What a nanobody needs to hold one face of a wheat-family co-chaperone

Target, heat shock protein STI from Triticinae (possibly one domain of it): MEIKQLEDDNFVKERVSDLKRQADEAFKKQGYLNASVLYTQALKMDNFDAKLLSNRSLCWLRMGDGQRAFDDAAKCKRLRPKWAKAHYRQGAALMFMKEYMLRIPHSRVV
Binder, a nanobody, as it stands at the start: DVQLVESGGGLVQPGGSLRLSCAASESIFSKDIMAWYRQGPGEQRELVAVIFDDGSPAYADSVKGRFTISRDNAKNMVYLLMSNLRPEDTAVYYCNRNLEPPWGQGTQVTVSS

The predicted pose of the binder on its target:
């Protein structure tokens, strides 16, 4: 039995859970940059957590970064292709980018 | 543990500019997340700018359009170019790698008329 490896695995799980909780708290306070970096740190420790990608995608969207929102949603969908929220996140990012492009006033040019 | 040494702070008038530098004791890699935080008197440390692991930057709303984070991996350096400085930018500025302790001593920026 590799007790030290089990203890290290538990440490990583607890740290990821704590980072996610902190990110969620920052998100509730509309601290989307802070939330995004906390989700990113959690994802460096657990690369395959689709829920973290889904949450970070929303952070990007709230910060007005449709491309990063789309990229994270796409990764989320590749990890969990049958998860409805992953598809919703990707669609929301595409809608944001389409809405942004439609807002650019062409009358600004002469 | 990598050690980070911040420099380039000073006293500057409102509307002025400064470039902060961060020297790393070990190589920084393109996948490392590099960030600048700041802490004003009696305030909590707040994130100001970050370069994510894909190399793209992001900024706090309070500094967007005025601050630019950059890195020079060959020199193990990270920079924060601060333009159009305001009194509320007064703080100790800290460089950070991978969003983890330890913290350096920071560099003081004071914006005062």
């Amino acid at each position: 039995m590799e007790i030290k490896q089990l203890e290290d695995d538990n440490f990583v799980k607890e740290r990821v859970s704590d980072l996610k909780r902190q990110a969620d708290e920052a998100f509730k306070k509309q601290g989307y940059l802070n939330a995004s970096v906390l989700y990113t740190q959690a994802l460096k420790m657990d690369n395959f957590d689709a829920k973290l990608l889904s949450n970070r995608s929303l952070c990007w969207l709230r910060m007005g970064d449709g491309q990063r929102a789309f990229d994270d949603a796409a990764k989320c969908k590749r990890l969990r292709p049958k998860w409805a929220k992953a598809h919703y996140r990707q669609g929301a990012a595409l809608m944001f980018m389409k809405e942004y492009m439609l807002r650019i006033p062409h009358s600004r040019v002469v | 543990d990598v050690q980070l040494v911040e420099s380039g702070g000073g006293l500057v008038q409102p509307g002025g500019s400064l470039r902060l530098s961060c020297a790393a004791s070990e190589s920084i890699f393109s996948k490392d997340i590099m960030a600048w935080y700041r802490q004003g008197p009696g305030e909590q440390r707040e994130l100001v700018a970050v370069i994510f692991d894909d190399g793209s930057p992001a900024y706090a709303d309070s500094v967007k359009g005025r601050f630019t984070i950059s890195r020079d991996n060959a020199k193990n350096m990270v920079y924060l170019l601060m333009s159009n400085l305001r009194p509320e930018d007064t703080a100790v500025y800290y460089c950070n790698r991978n969003l983890e302790p330890p913290w350096g001593q920071g560099t003081q920026v004071t914006v005062s008329s």

Residues are numbered straight along each chain, not by an antibody scheme. Every structure here is modelled, and every verdict on binding rests on a computed judgement of the interface, not on a measurement.

The site lies mostly on target helices. L33, V37 and W60 offer apolar surface, T40 and Q41 are polar, and K44 and R68 carry positive charge. In the starting model, binder I33 (CDR1) rests on T40, F52 (CDR2) covers V37, T40 and W60, and L99 (CDR3) covers V37 and Q41. Binder L47 and V50 add apolar contact around V37. The backbones of K31 and P57 hydrogen-bond to K44 and R68, and S56 also hydrogen-bonds to R68. This design is the first template; a variant replaces it only if predicted to bind better.

Sort D54Y, P57W and E100S, made together, into one of three bins: stronger binder, weaker binder, or no change. In the template, D54 lightly touches target R68, the P57 backbone hydrogen-bonds to R68, and E100 in CDR3 grazes Q41.

Result: Weaker binder, by a wide predicted margin. The template stays. The model cannot place the new side chains reliably, so no new contacts can be read. One plausible factor is that D54Y removes a negative charge near R68, but the three changes are not separated.

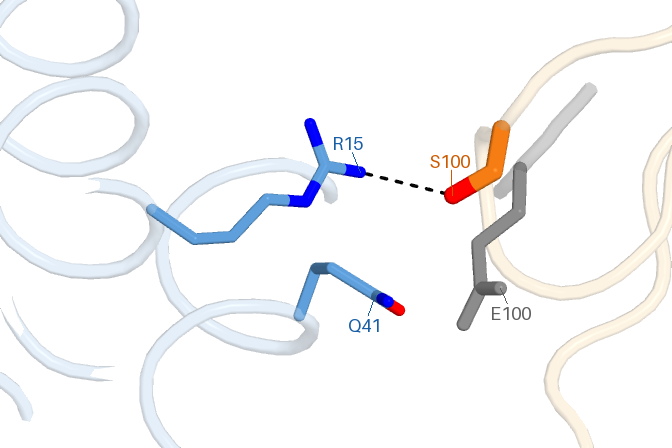
E100S near target R15 and Q41, with the old side chain gray, the new one orange and the target's residues blue. These views use one predicted model apiece and draw its polar contacts as dashes; a bond that most other predictions lack is treated as absent in the text.

Say what F52L does to the interaction with the target. F52 sits in CDR2, its ring against V37, T40 and W60.

Result: It is predicted to tighten the interaction, and F52L joins the template. L52 keeps only the contact with W60, so the contact list does not explain the gain. Perhaps the smaller apolar side chain simply fits with less crowding.

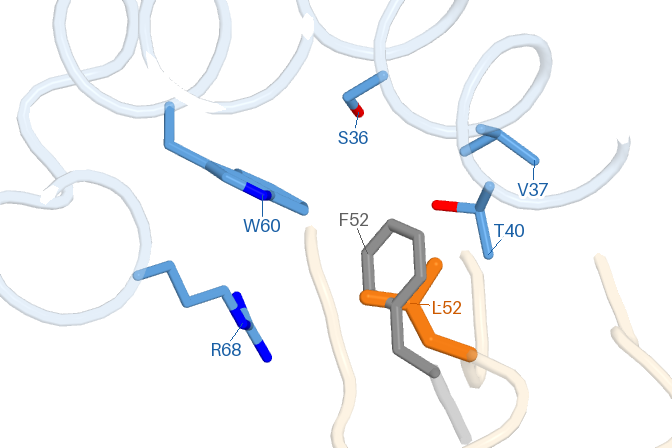
F52L, with target residues S36, V37, T40, W60 and R68.

Should S56Y be avoided? In the template, S56 in CDR2 hydrogen-bonds to target R68.

Result: Yes, on this template; predicted binding drops, and the template is unchanged. Y56 only grazes R68. L52 gains contact with V37 and D54 forms a salt bridge with R68, but K64 loses its side-chain hydrogen bond to the backbone of M63. The bulkier tyrosine seems not to find a good partner here.

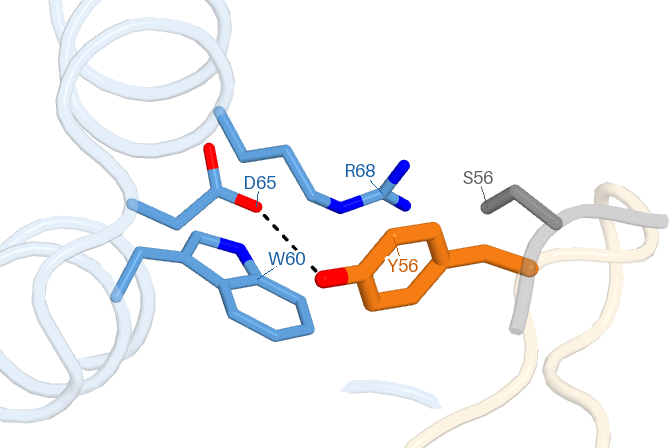
S56Y, with target residues W60, D65 and R68.

In a hypothetical where the template acquires V50T, S56N and E100K, which direction would binding move? V50 lies against V37, S56 hydrogen-bonds to R68, and E100 now makes a salt bridge with R15.

Result: Downward, the model expects, so none of the three is kept. T50 still meets V37, N56 has only slight contact with R68, and K100 has no steady partner. The likeliest culprit is E100K, which puts a positive charge near positive R15, though the changes came as a set.

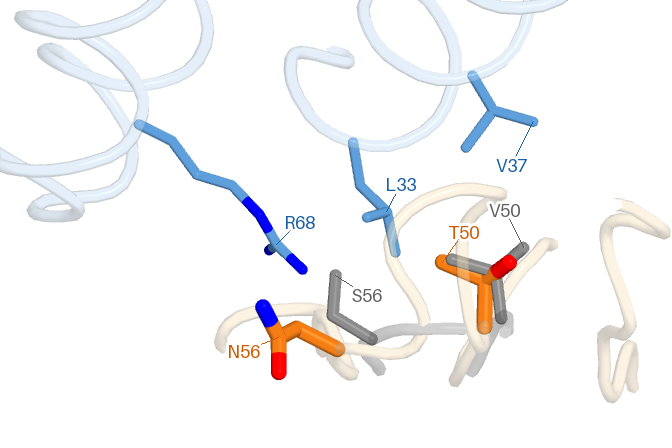
V50T and S56N, with target residues L33, V37 and R68.

Sort A58Q with Y59V: stronger, weaker, or no change? Both residues are in CDR2. A58 touches W60, while Y59 has marginal contact with L33 and M63.

Result: Weaker binder, by prediction; the template holds. Q58 shifts to L33, and V59 still only skims it. D54 gains a salt bridge with R68, but the hydrogen bonds from the P57 backbone to R68 and from K64 to the M63 backbone are lost. A polar glutamine may suit this apolar patch poorly.

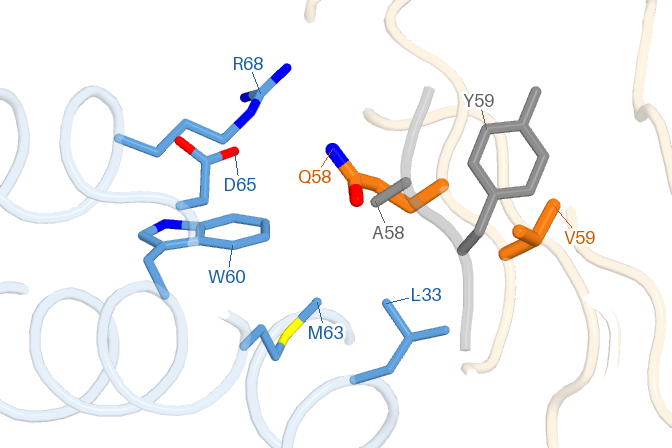
A58Q and Y59V, with target residues L33, W60, M63, D65 and R68.

Say what A58Y, N98L and L99F do together. A58 touches W60. In CDR3, N98 hydrogen-bonds to Q41 through its backbone and also to K44, and L99 lies on V37 and L38.

Result: They loosen the interaction severely, according to the prediction, and are dropped. The modelled pose is too uncertain to show what replaces the old contacts. Leucine at 98 cannot supply a side-chain hydrogen bond to K44, which may be part of the cost.

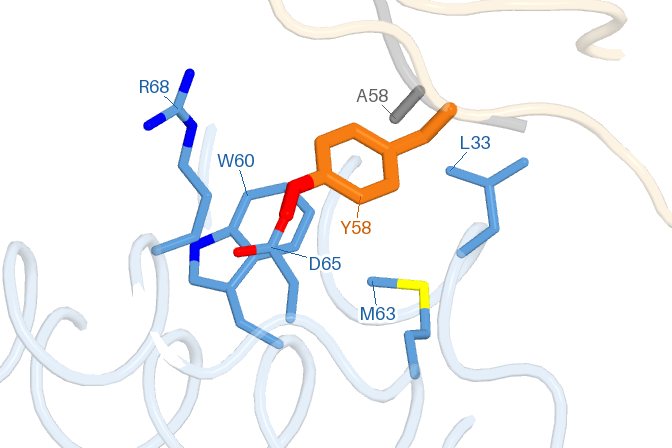
A58Y, with target residues L33, W60, M63, D65 and R68.

Should I33V with P57K be avoided? I33 in CDR1 covers T40, Q41 and K44, and the P57 backbone hydrogen-bonds to R68.

Result: Yes, predicted binding drops steeply, and the template remains. Neither new residue is placed with confidence. Valine is smaller than isoleucine and may cover the helix less well, but P57K could equally be responsible.

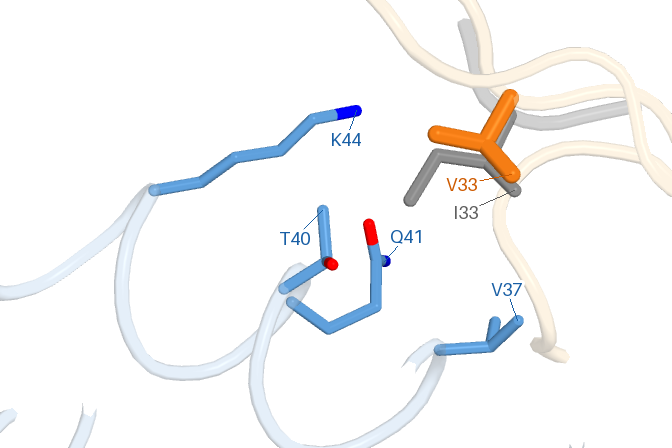
I33V, with target residues V37, T40, Q41 and K44.

In a hypothetical where the template acquires L52R alone, which way does binding go? L52 is the CDR2 residue resting on W60.

Result: Sharply downward, the model predicts, and L52 stays. No dependable placement emerges for R52. With a single change, the loss belongs to this position: a long, charged side chain probably pays too much to sit where a compact apolar one did.

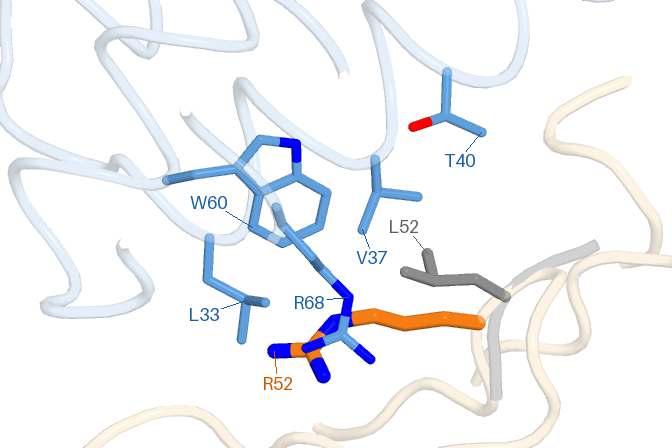
L52R, with target residues L33, V37, T40, W60 and R68.

Into which bin do D53H, N98M and L99F fall? D53 in CDR2 lies against K44. N98 hydrogen-bonds to Q41 by its backbone and to K44, and L99 meets V37 and L38.

Result: Weaker binder, and far weaker by prediction; the template is not altered. The new contacts cannot be trusted. Two of the changes, D53H and N98M, remove polar or charged groups that faced K44, a reasonable suspicion but not a proof.

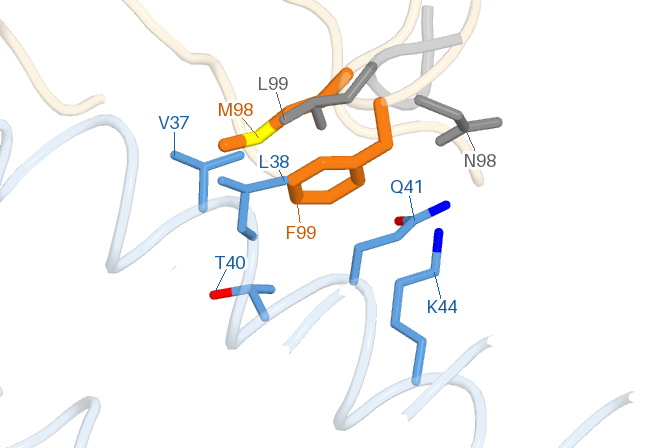
N98M and L99F laid onto the earlier design's pose, with target residues V37, L38, T40, Q41 and K44.

What does D53E, on its own, do to the interaction? The residue it replaces touches K44, and the negative charge is kept.

Result: It loosens the interaction greatly, in the model's estimate, so D53 stays. E53 has no reliable position. Since the charge is the same, the extra length of glutamate is the likely problem.

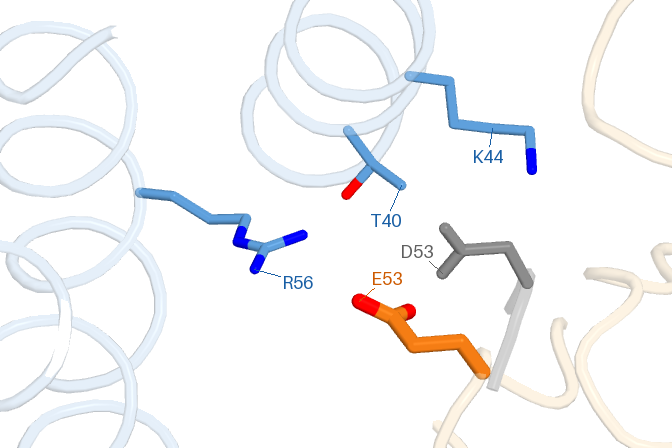
D53E, with target residues T40, K44 and R56.

Should I33V with A58L be avoided? I33 covers T40, Q41 and K44; A58 touches W60.

Result: Yes, predicted binding falls far, and both are set aside. V33 keeps only Q41, while L58 reaches L33, W60 and M63. D54 gains a salt bridge with R68 and the L99 backbone a hydrogen bond to R15, but D53 leaves K44, and the hydrogen bonds of the P57 backbone and K64 disappear. The poorer cover from the smaller valine may outweigh the gains.

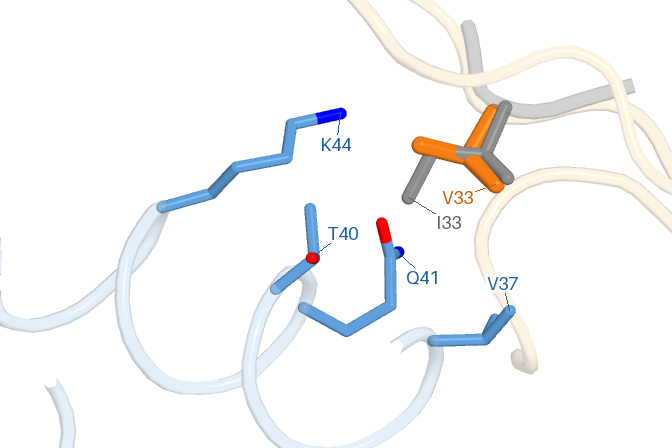
I33V, with target residues V37, T40, Q41 and K44.

If the template acquires A58L and E100N, which direction would binding move? A58 touches W60, and E100 holds R15 by a salt bridge.

Result: Upward, by prediction, and both changes enter the template beside F52L. L58 covers L33 and W60, and N100 hydrogen-bonds to R15. N98 now also rests on Q41, and the L99 backbone hydrogen-bonds to R15. The hydrogen bonds from the P57 backbone and K64 are lost. Added apolar surface at 58 is a likely help, though the pair is not separated.

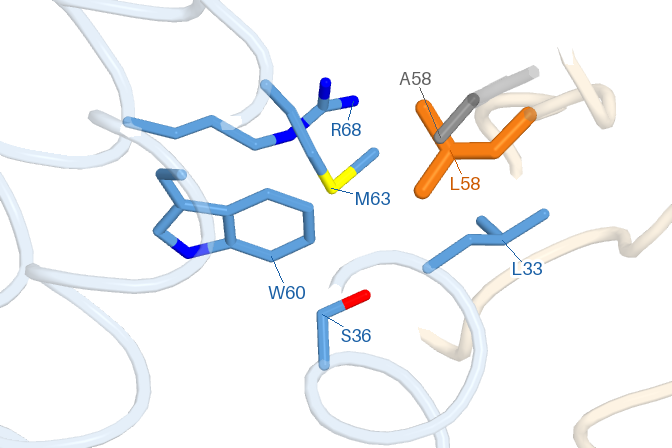
A58L, with target residues L33, S36, W60, M63 and R68.

Sort D32E with N98L into its bin. D32 in CDR1 makes slight contact with K44; N98 rests on Q41 and hydrogen-bonds to K44.

Result: Weaker binder, with a large predicted loss; the template is kept. E32 has no steady contact, and L98 turns to V37. I33 loses Q41 and K44, and D53 loses K44. Swapping a polar side chain for an apolar one beside K44 is a probable cause.

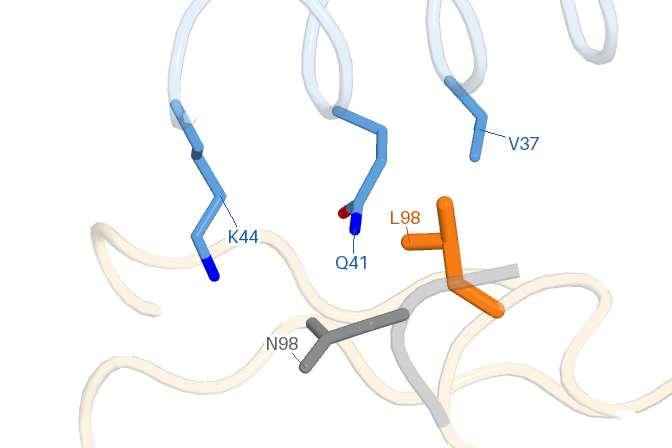
N98L, with target residues V37, Q41 and K44.

What do I33V and L52F do to the interaction? I33 covers T40, Q41 and K44, and L52 rests on W60.

Result: They loosen it heavily, the prediction says, and the template keeps I33 and L52. The new side chains are not reliably placed. Restoring the bulky ring at 52 may bring back crowding, but I33V may matter as much.

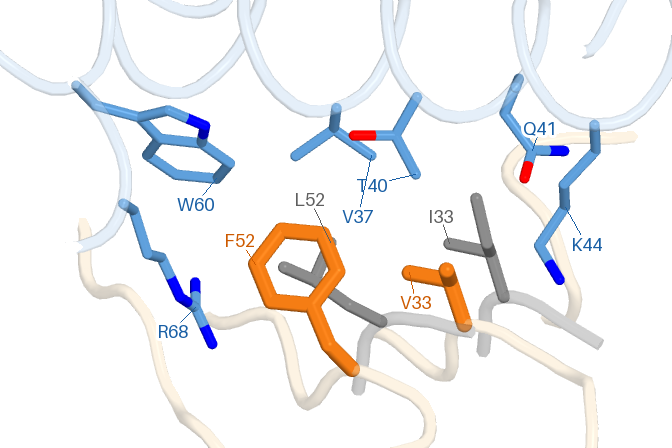
I33V and L52F, with target residues V37, T40, Q41, K44, W60 and R68.

Should S56Y, P57R and P101E be avoided? S56 hydrogen-bonds to R68, while P57 and P101, the latter in CDR3, have no steady target contact.

Result: No, the set is predicted to boost binding, and all three changes join the template. Y56 hydrogen-bonds to D65 and lies against R68; R57 and E101 touch nothing steadily. Tyrosine can offer both a polar group and an aromatic face, which may explain the gain on this template, but the other two changes could contribute.

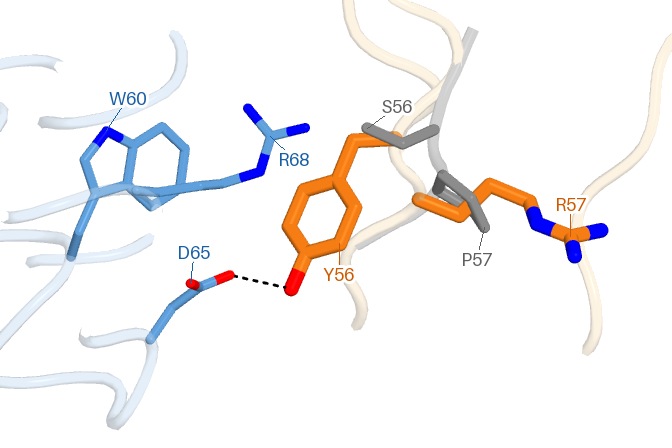
S56Y and P57R, with target residues W60, D65 and R68.

Suppose the template takes on D32V and N98L: up, down or flat? D32 grazes K44. N98 rests on Q41, hydrogen-bonds to it through its backbone, and also hydrogen-bonds to K44.

Result: Downward, and far, in the model's view; neither change is kept. V32 has no steady contact and L98 only brushes Q41. L47 gains N34 and D53 a salt bridge with K44, yet L99 loses R15, V37 and Q41. Leucine's inability to hydrogen-bond with K44 is again a fair suspicion.

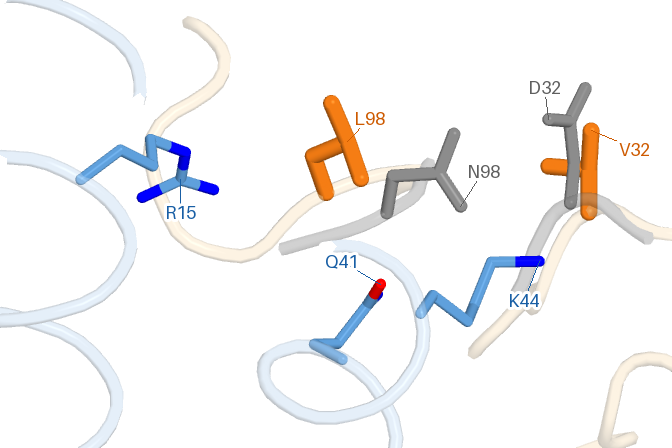
D32V and N98L, with target residues R15, Q41 and K44.

The best design overall is therefore the template carrying F52L, A58L, E100N, S56Y, P57R and P101E, predicted to be far better than the start: DVQLVESGGGLVQPGGSLRLSCAASESIFSKDIMAWYRQGPGEQRELVAVILDDGYRLYADSVKGRFTISRDNAKNMVYLLMSNLRPEDTAVYYCNRNLNEPWGQGTQVTVSS

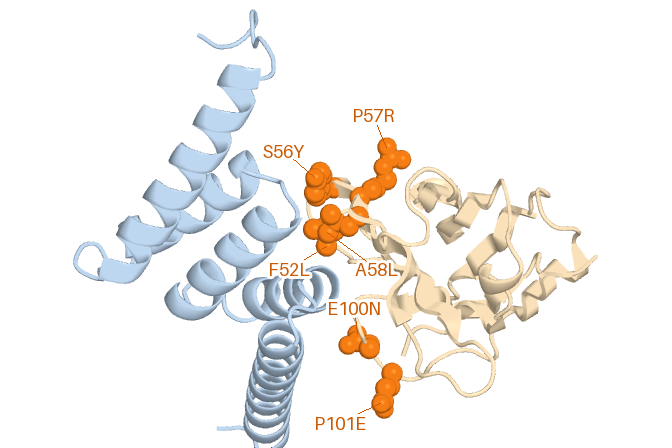
The whole final complex, target pale blue and binder pale orange, with the side chains that differ from the start as orange spheres.

What does this target want from a binder? The predictions favor compact apolar side chains over its apolar patch: leucine at 52 against W60, and leucine at 58 against L33 and W60. Arginine at 52 is clearly disfavored; phenylalanine did worse than leucine there. Around K44, they favor keeping D53 exactly, since even glutamate fails, and keeping N98, whose leucine and methionine replacements all sat in losing sets. I33 and L99 also look worth keeping, because I33V and L99F appeared only in losing sets, though never alone. Near R15, position 100 accepts glutamate or asparagine, while a positive charge looks unwise. Near R68, D54 can supply a salt bridge, and Y56 adds contacts to D65 and R68. That tyrosine depends on its surroundings: it lost alone on an earlier template and won later in company. Whether any of these designs truly binds remains unknown.